# Mutations in a minibinder against a DUF4286 family protein

The target was a DUF4286 family protein from Cytophagales.

Target sequence: MLGFITLIFVPGISQTSHMAAKPNETVWVVAYPVKASKRAQYERFVHEIFWPGAKKLSVAEQKIFKQTRILHPTKADADGYYSYLFIMDPVIKGADYDIASLLTKMYGEPKGKEYFKLFTDAVKPNSYKEYIVTQSKD

Starting minibinder sequence: MGEKRIIRVKDVDTGEVIEFEAIFKDEDPDNPYYNVTKDGKTAKMTLQDGKWLVIYNGDVYELID

Structure prediction before any mutation:
Amino acid sequence: MLGFITLIFVPGISQTSHMAAKPNETVWVVAYPVKASKRAQYERFVHEIFWPGAKKLSVAEQKIFKQTRILHPTKADADGYYSYLFIMDPVIKGADYDIASLLTKMYGEPKGKEYFKLFTDAVKPNSYKEYIVTQSKD
Amino acid sequence: MGEKRIIRVKDVDTGEVIEFEAIFKDEDPDNPYYNVTKDGKTAKMTLQDGKWLVIYNGDVYELID
């Protein structure tokens, strides 16, 4: 009996099946190096403020979050930072991906700026890495 | 240098050409980039596999200057 419950309650599988880029569509991978001492702050920002805030956006803008995966690092980088990944799969053409802009839409300018500081304080300035790639036939 | 200049980029899918204000940043010589600005939004243009690429409003552009 417990095996059925485990298989039934693997919720991530159904949610990720809608996010696959088609061949030649753009996938955007962004790695933010986060200060070791600010990991809890960064994760709170992403999971308790930014992602939940998406419900305050239009249905079209909510797709940005539904088609973006958040990956956590399993160990530090050589320089001691922890690389957190966003994978936009696929990238939505014409969409606004600017974090500050999205926070302002979600929470208003004063609160959005306050929340954006949580992000910028946690991340190594101007150091994110990115890959702009296309989905292959497989 | 750090002076603003106008650059032209093309949409890799459609060929549409747009312009950015750009400032070249080379404080880390191993990771040079352009800070680009259009319509009050900023983005980072980086060198990827020999091409200068930027995503702006969900569209991928390549430098053509």

All structures and outcomes described here are computed predictions, and none was confirmed by experiment.

## 1. N35L

Predicted binding improved over the starting design with N35L, which became the baseline. The starting design had no reliable placement on the target, whereas in the variant L35, on binder strand 3, grazed target N126. So light a contact explains little, but leucine suits a β-strand better than asparagine does and may have steadied the binder's sheet.

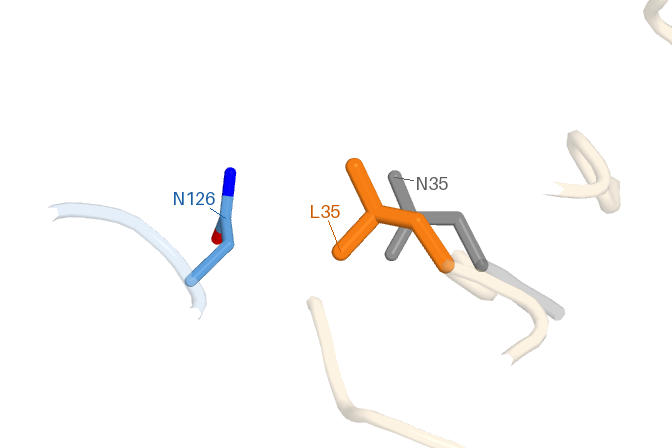
N35L beside target N126, with the old side chain in gray, the new one in orange and target residues in blue. Throughout, dashed lines are the polar contacts of just the one model drawn; only those that persist from model to model count as bonds in the text.

## 2. K25M/D59N

K25M/D59N came out ahead in the prediction, and both mutations were kept. On binder strand 6, D59 had formed a salt bridge with target K93 and a hydrogen bond to the backbone of target G94. Neutral N59 retained only the hydrogen bond, suggesting that this salt bridge was dispensable. On strand 2, M25 brushed target N126, where K25 had made no stable contact. Either mutation could have supplied the gain.

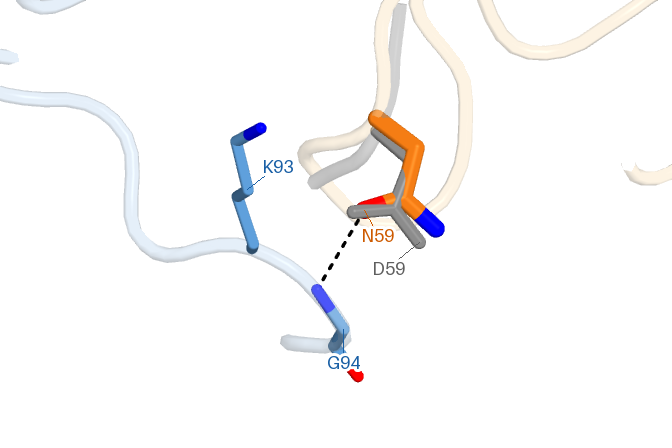
D59N with target K93 and G94.

## 3. Y34F/G58P

With Y34F/G58P, predicted affinity fell sharply, and the baseline stayed. The binder could no longer be placed with confidence. Its loop residue G58 had lain lightly against target V91 through A95 and Y97, while Y34 on strand 3 had skimmed target N126. Proline restricts the backbone and lacks an amide hydrogen, so it plausibly disrupted the loop, although losing the Y34 hydroxyl may also have mattered.

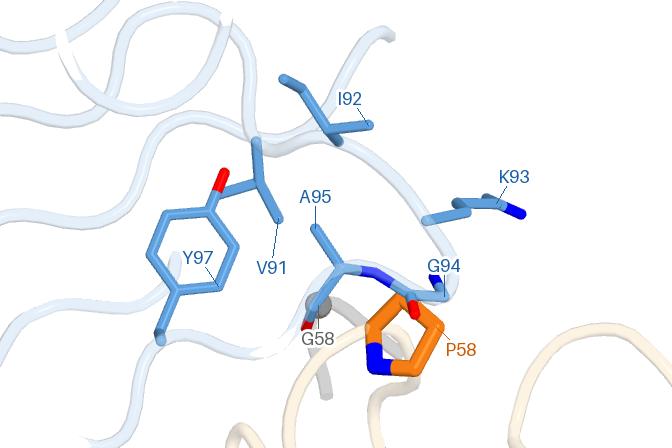
G58P laid onto the earlier design's pose, with target V91 through A95 and Y97.

## 4. I55F/G58L

The I55F/G58L variant was expected to be a much weaker binder and was dropped. I55, on binder strand 5, had rested against a hydrophobic patch made of target W28, V91 and I132, but the variant had no dependable binding pose. Phenylalanine may have been too bulky for that patch, or leucine may have crowded the target loop next to binder G58. Both variants that replaced this glycine lost the pose, which suggests that it mattered, though neither changed it alone.

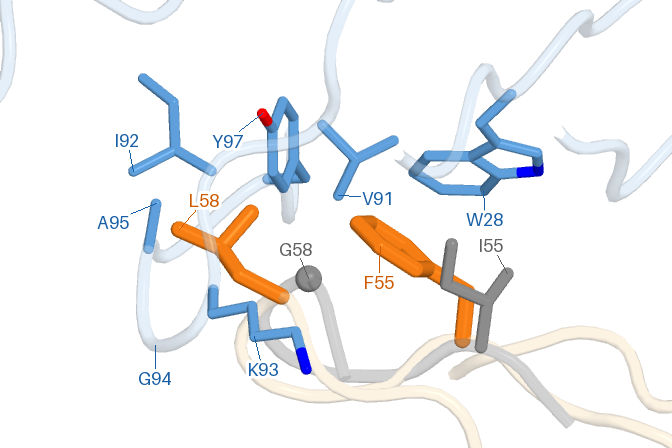
G58L and I55F laid onto the earlier design's pose, with target W28, V91 through A95 and Y97.

## 5. E27I/T46R

The modelled interaction got weaker with E27I/T46R, so neither mutation was kept. T46, on binder strand 4, had packed against target E130 and hydrogen-bonded to it. R46 kept the packing, formed a salt bridge with E130 and bonded to the backbone of target Y128. In a binder loop, I27 lost the faint contacts of E27 with target P125 and N126. The cost of ordering a long arginine, or of putting a hydrophobic residue in the loop, may have outweighed the new bonds.

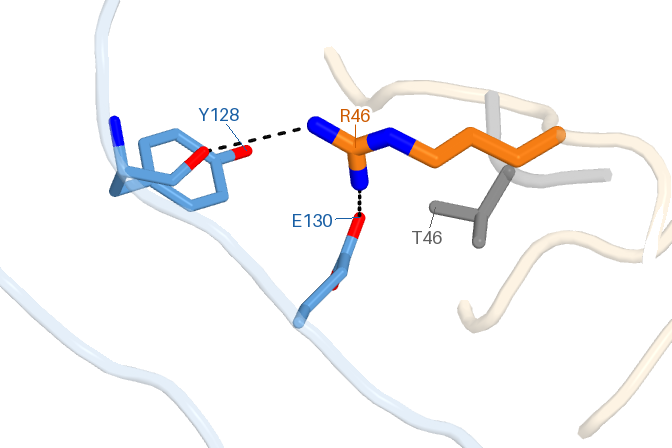
T46R with target Y128 and E130.

## 6. Y34T/A43Y

Y34T/A43Y reduced predicted binding and was set aside. Binder position 34 lost its light contact with target N126, and position 43, on strand 4, lost its own with target Y128. Elsewhere, binder L53 settled against target I132, but the salt bridge from binder K41 to target D96 disappeared. These more distant changes suggest that the altered side-chain sizes shifted how the binder sat.

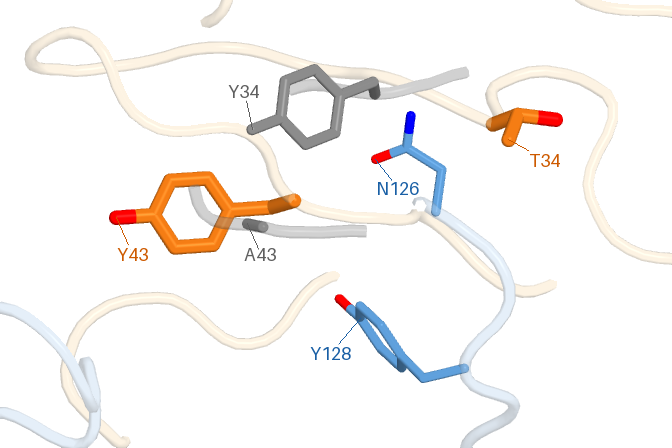
A43Y and Y34T with target N126 and Y128.

## 7. M1Q

Predicted binding was essentially unchanged by M1Q, and the baseline was retained. Neither methionine nor glutamine at the binder's N-terminus made a lasting contact with the target, consistent with the lack of effect.

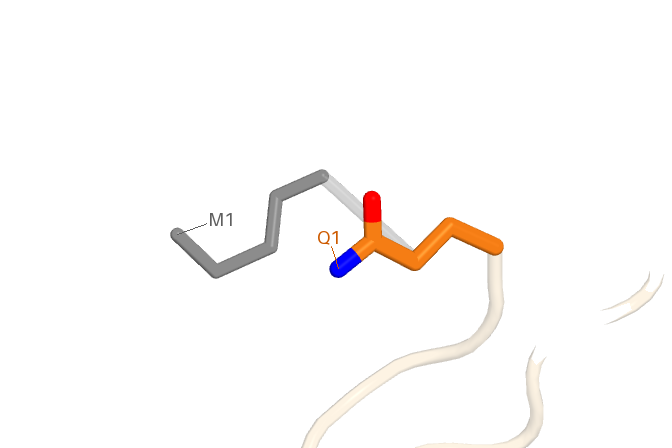
M1Q with the old binder laid onto the new pose and no target residue near enough to draw.

## 8. L35Q/A43M

L35Q/A43M came out behind in the prediction and was not carried forward. Binder L35 had no persistent target contact in this baseline, and Q35 had none either. M43 lost the slight contact of A43 with target Y128, and binder N59 lost its hydrogen bond to the backbone of target G94. The effect was perhaps indirect, with a change in the binder's sheet loosening a bond elsewhere.

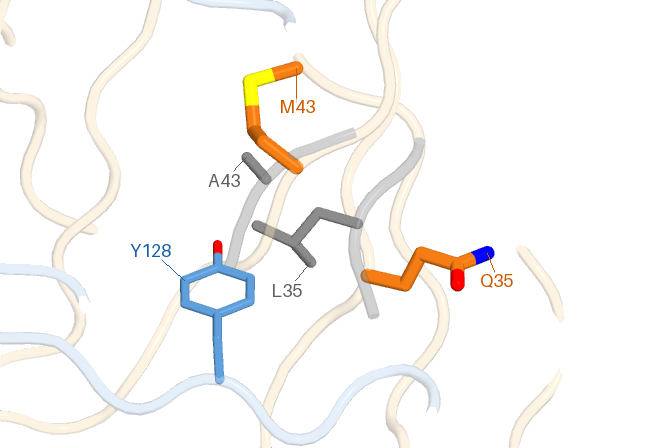
A43M and L35Q with target Y128.

## 9. K41M

Predicted affinity fell with the single mutation K41M, so lysine stayed. K41, on binder strand 4, had formed a salt bridge with target D96 and lain against target D98. Methionine preserved the packing but could not pair with the aspartate. This points to the value of a positive charge opposite the target's acidic loop.

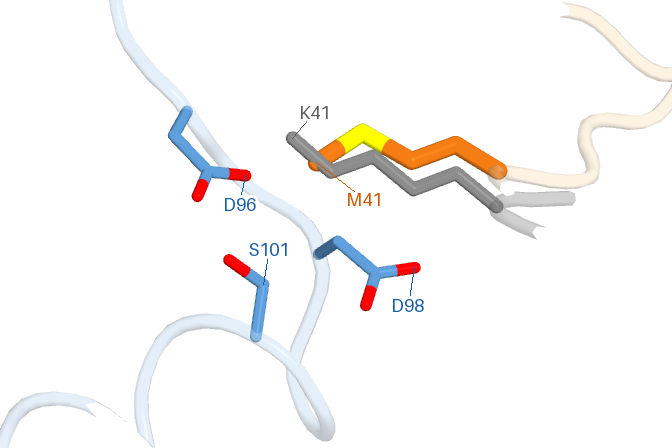
K41M with target D96, D98 and S101.

## 10. L53F

L53F weakened the modelled interaction and was discarded. L53, on binder strand 5, had just reached target I132, whereas F53 made no consistent target contact. The rigid aromatic ring probably fitted this spot less well than the smaller aliphatic side chain.

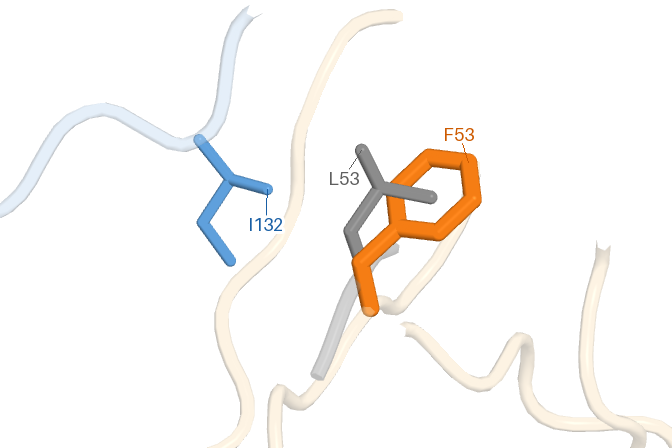
L53F with target I132.

## 11. A43M/D49N

The A43M/D49N variant was expected to be a stronger binder and became the baseline. Binder M43 grazed target Y128 as alanine had, and loop position 49 had no stable target contact before or after. The changes lay nearby: binder Q48 traded packing against target I132 for a hydrogen bond to the backbone of target E130, and binder L53 closed onto I132. A43M had also appeared in variant 8, which fell behind, so the accompanying mutation seems to have mattered, but neither mutation here was tested alone.

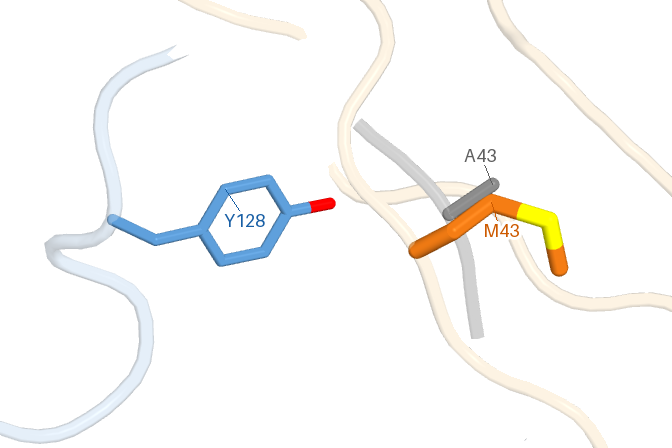
A43M with target Y128.

## 12. K44R/L53F

Predicted binding was greatly reduced by K44R/L53F, and the baseline stood. K44, on binder strand 4, had hydrogen-bonded to the backbones of target N126 and Y128. R44 lost the side-chain bond to Y128, while keeping its main-chain bond and packing there. F53 only skimmed target I132, and binder Q48 and N59 lost their bonds to the backbones of target E130 and G94. L53F had already been unfavorable alone, and arginine may have added to the loss by fitting the target backbone less well.

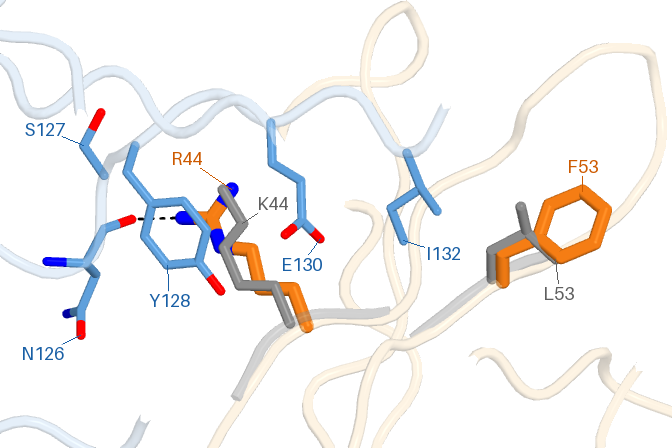
K44R and L53F with target N126, S127, Y128, E130 and I132.

## 13. D11E/K41L

D11E/K41L came out far behind in the prediction and was rejected. Like methionine before it, leucine at binder position 41 packed against target D98 but gave up the salt bridge to target D96. E11, on binder strand 1, gained only a glancing contact with target K93. The missing positive charge was a likely cause, though D11E may have contributed.

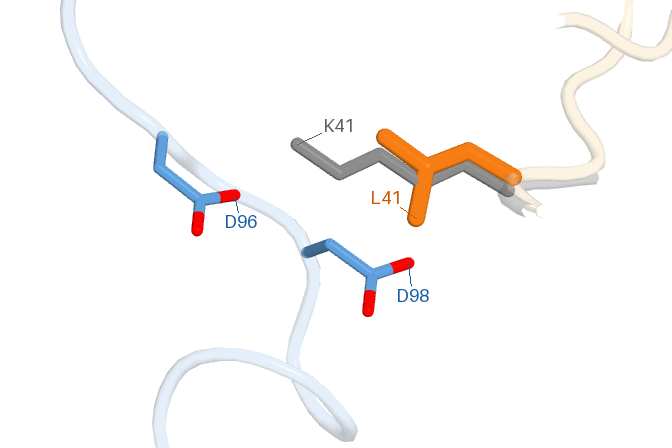
K41L with target D96 and D98.

## 14. M1Q/M45L

Predicted affinity rose with M1Q/M45L, and both mutations entered the baseline. Neither the binder's N-terminus nor position 45, on strand 4, held a target contact before or after, but binder Q48 regained its packing against target I132. Since M1Q alone had been neutral on an earlier baseline, M45L was the likelier contributor, perhaps by adjusting the strand that carries Q48.

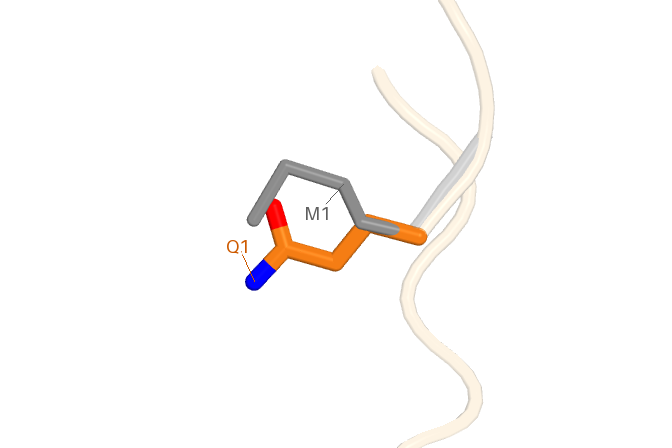
M1Q, with no target residue close enough to be shown.

## 15. N57V/V60L

The modelled interaction got much weaker with N57V/V60L, which was not kept. In the binder loop, V57 preserved the main-chain hydrogen bonds of N57 with target G94 and A95. On strand 6, V60 had packed against target T26 and I132, while L60 reached only I132. Binder Q48 also lost its packing on I132. New contacts from binder K41 to target S101 and from binder I55 to target V91 did not compensate. Leucine may have disturbed the fit around I132, or β-branched valine may have strained the loop.

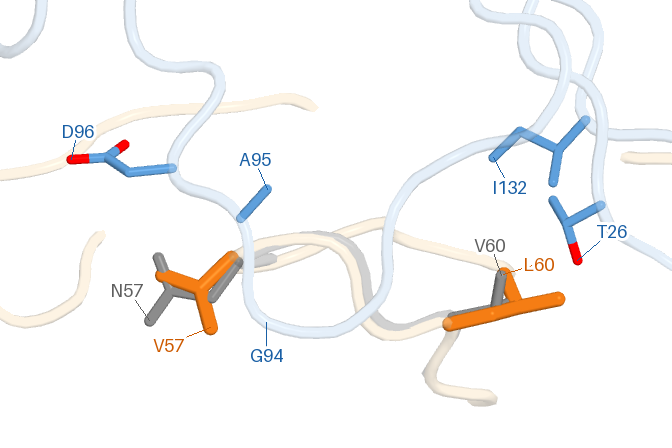
N57V and V60L with target T26, G94, A95, D96 and I132.

## 16. Y33F/L35Y

Y33F/L35Y brought a large fall in predicted affinity, leaving the baseline in place. On binder strand 3, F33 lost the faint contact of Y33 with target N126, while Y35 packed against N126 and bonded to its backbone, where L35 had only brushed it. These contacts do not explain the loss, which may have arisen within the binder's own fold.

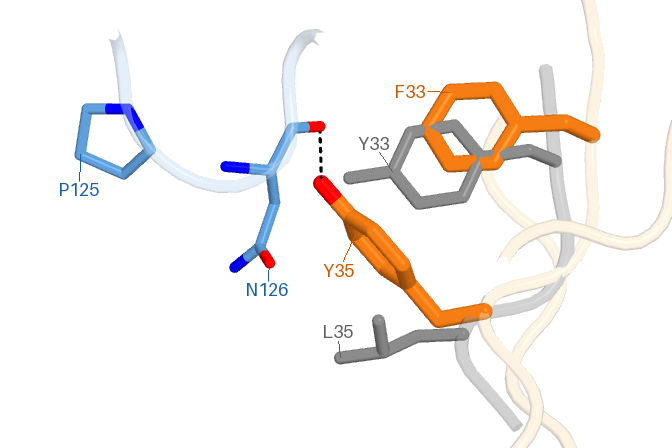
L35Y and Y33F with target P125 and N126.

## Final design and what the target favors

The best design was variant 14, which carried M1Q/K25M/N35L/A43M/M45L/D49N/D59N. It came out far ahead of the start in the prediction, with a confidently modelled interface.

Final sequence: QGEKRIIRVKDVDTGEVIEFEAIFMDEDPDNPYYLVTKDGKTMKLTLQNGKWLVIYNGNVYELID

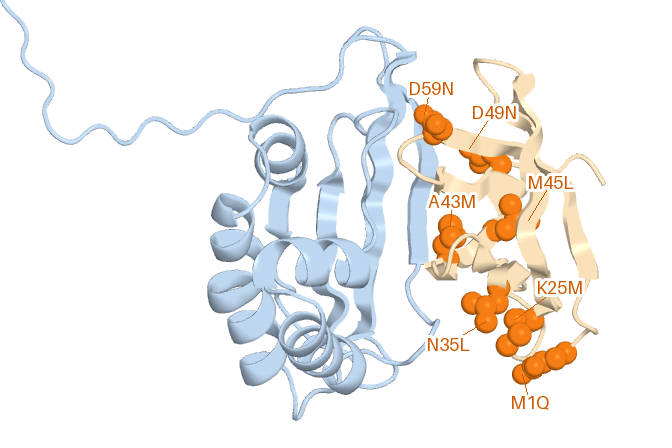
The whole final complex, with the target in pale blue, the binder in pale orange and side chains that differ from the start as orange spheres.

The predictions favored compact aliphatic side chains around target I132: binder L53, I55 (also against target W28) and V60 (also against target T26). Along target N126 to I132, they favored polar side chains on binder strand 4, with K44 and Q48 hydrogen-bonding to the target backbone and T46 to target E130. At the target loop from K93 to D98, they favored complementary charges, above all binder K41 opposite target D96, while binder D13 paired with target K93. Binder N57, G58 and N59 held the backbone of target G94 and A95.

The predictions disfavored a hydrophobic replacement for binder K41 and phenylalanine at position 53, each shown by a single mutation. Paired mutations also argued, less directly, against replacing G58 or enlarging positions 44, 46, 55 and 60. The gains came mostly at positions with little or no target contact, so the predictions favored preserving the central contacts while adjusting the scaffold around them.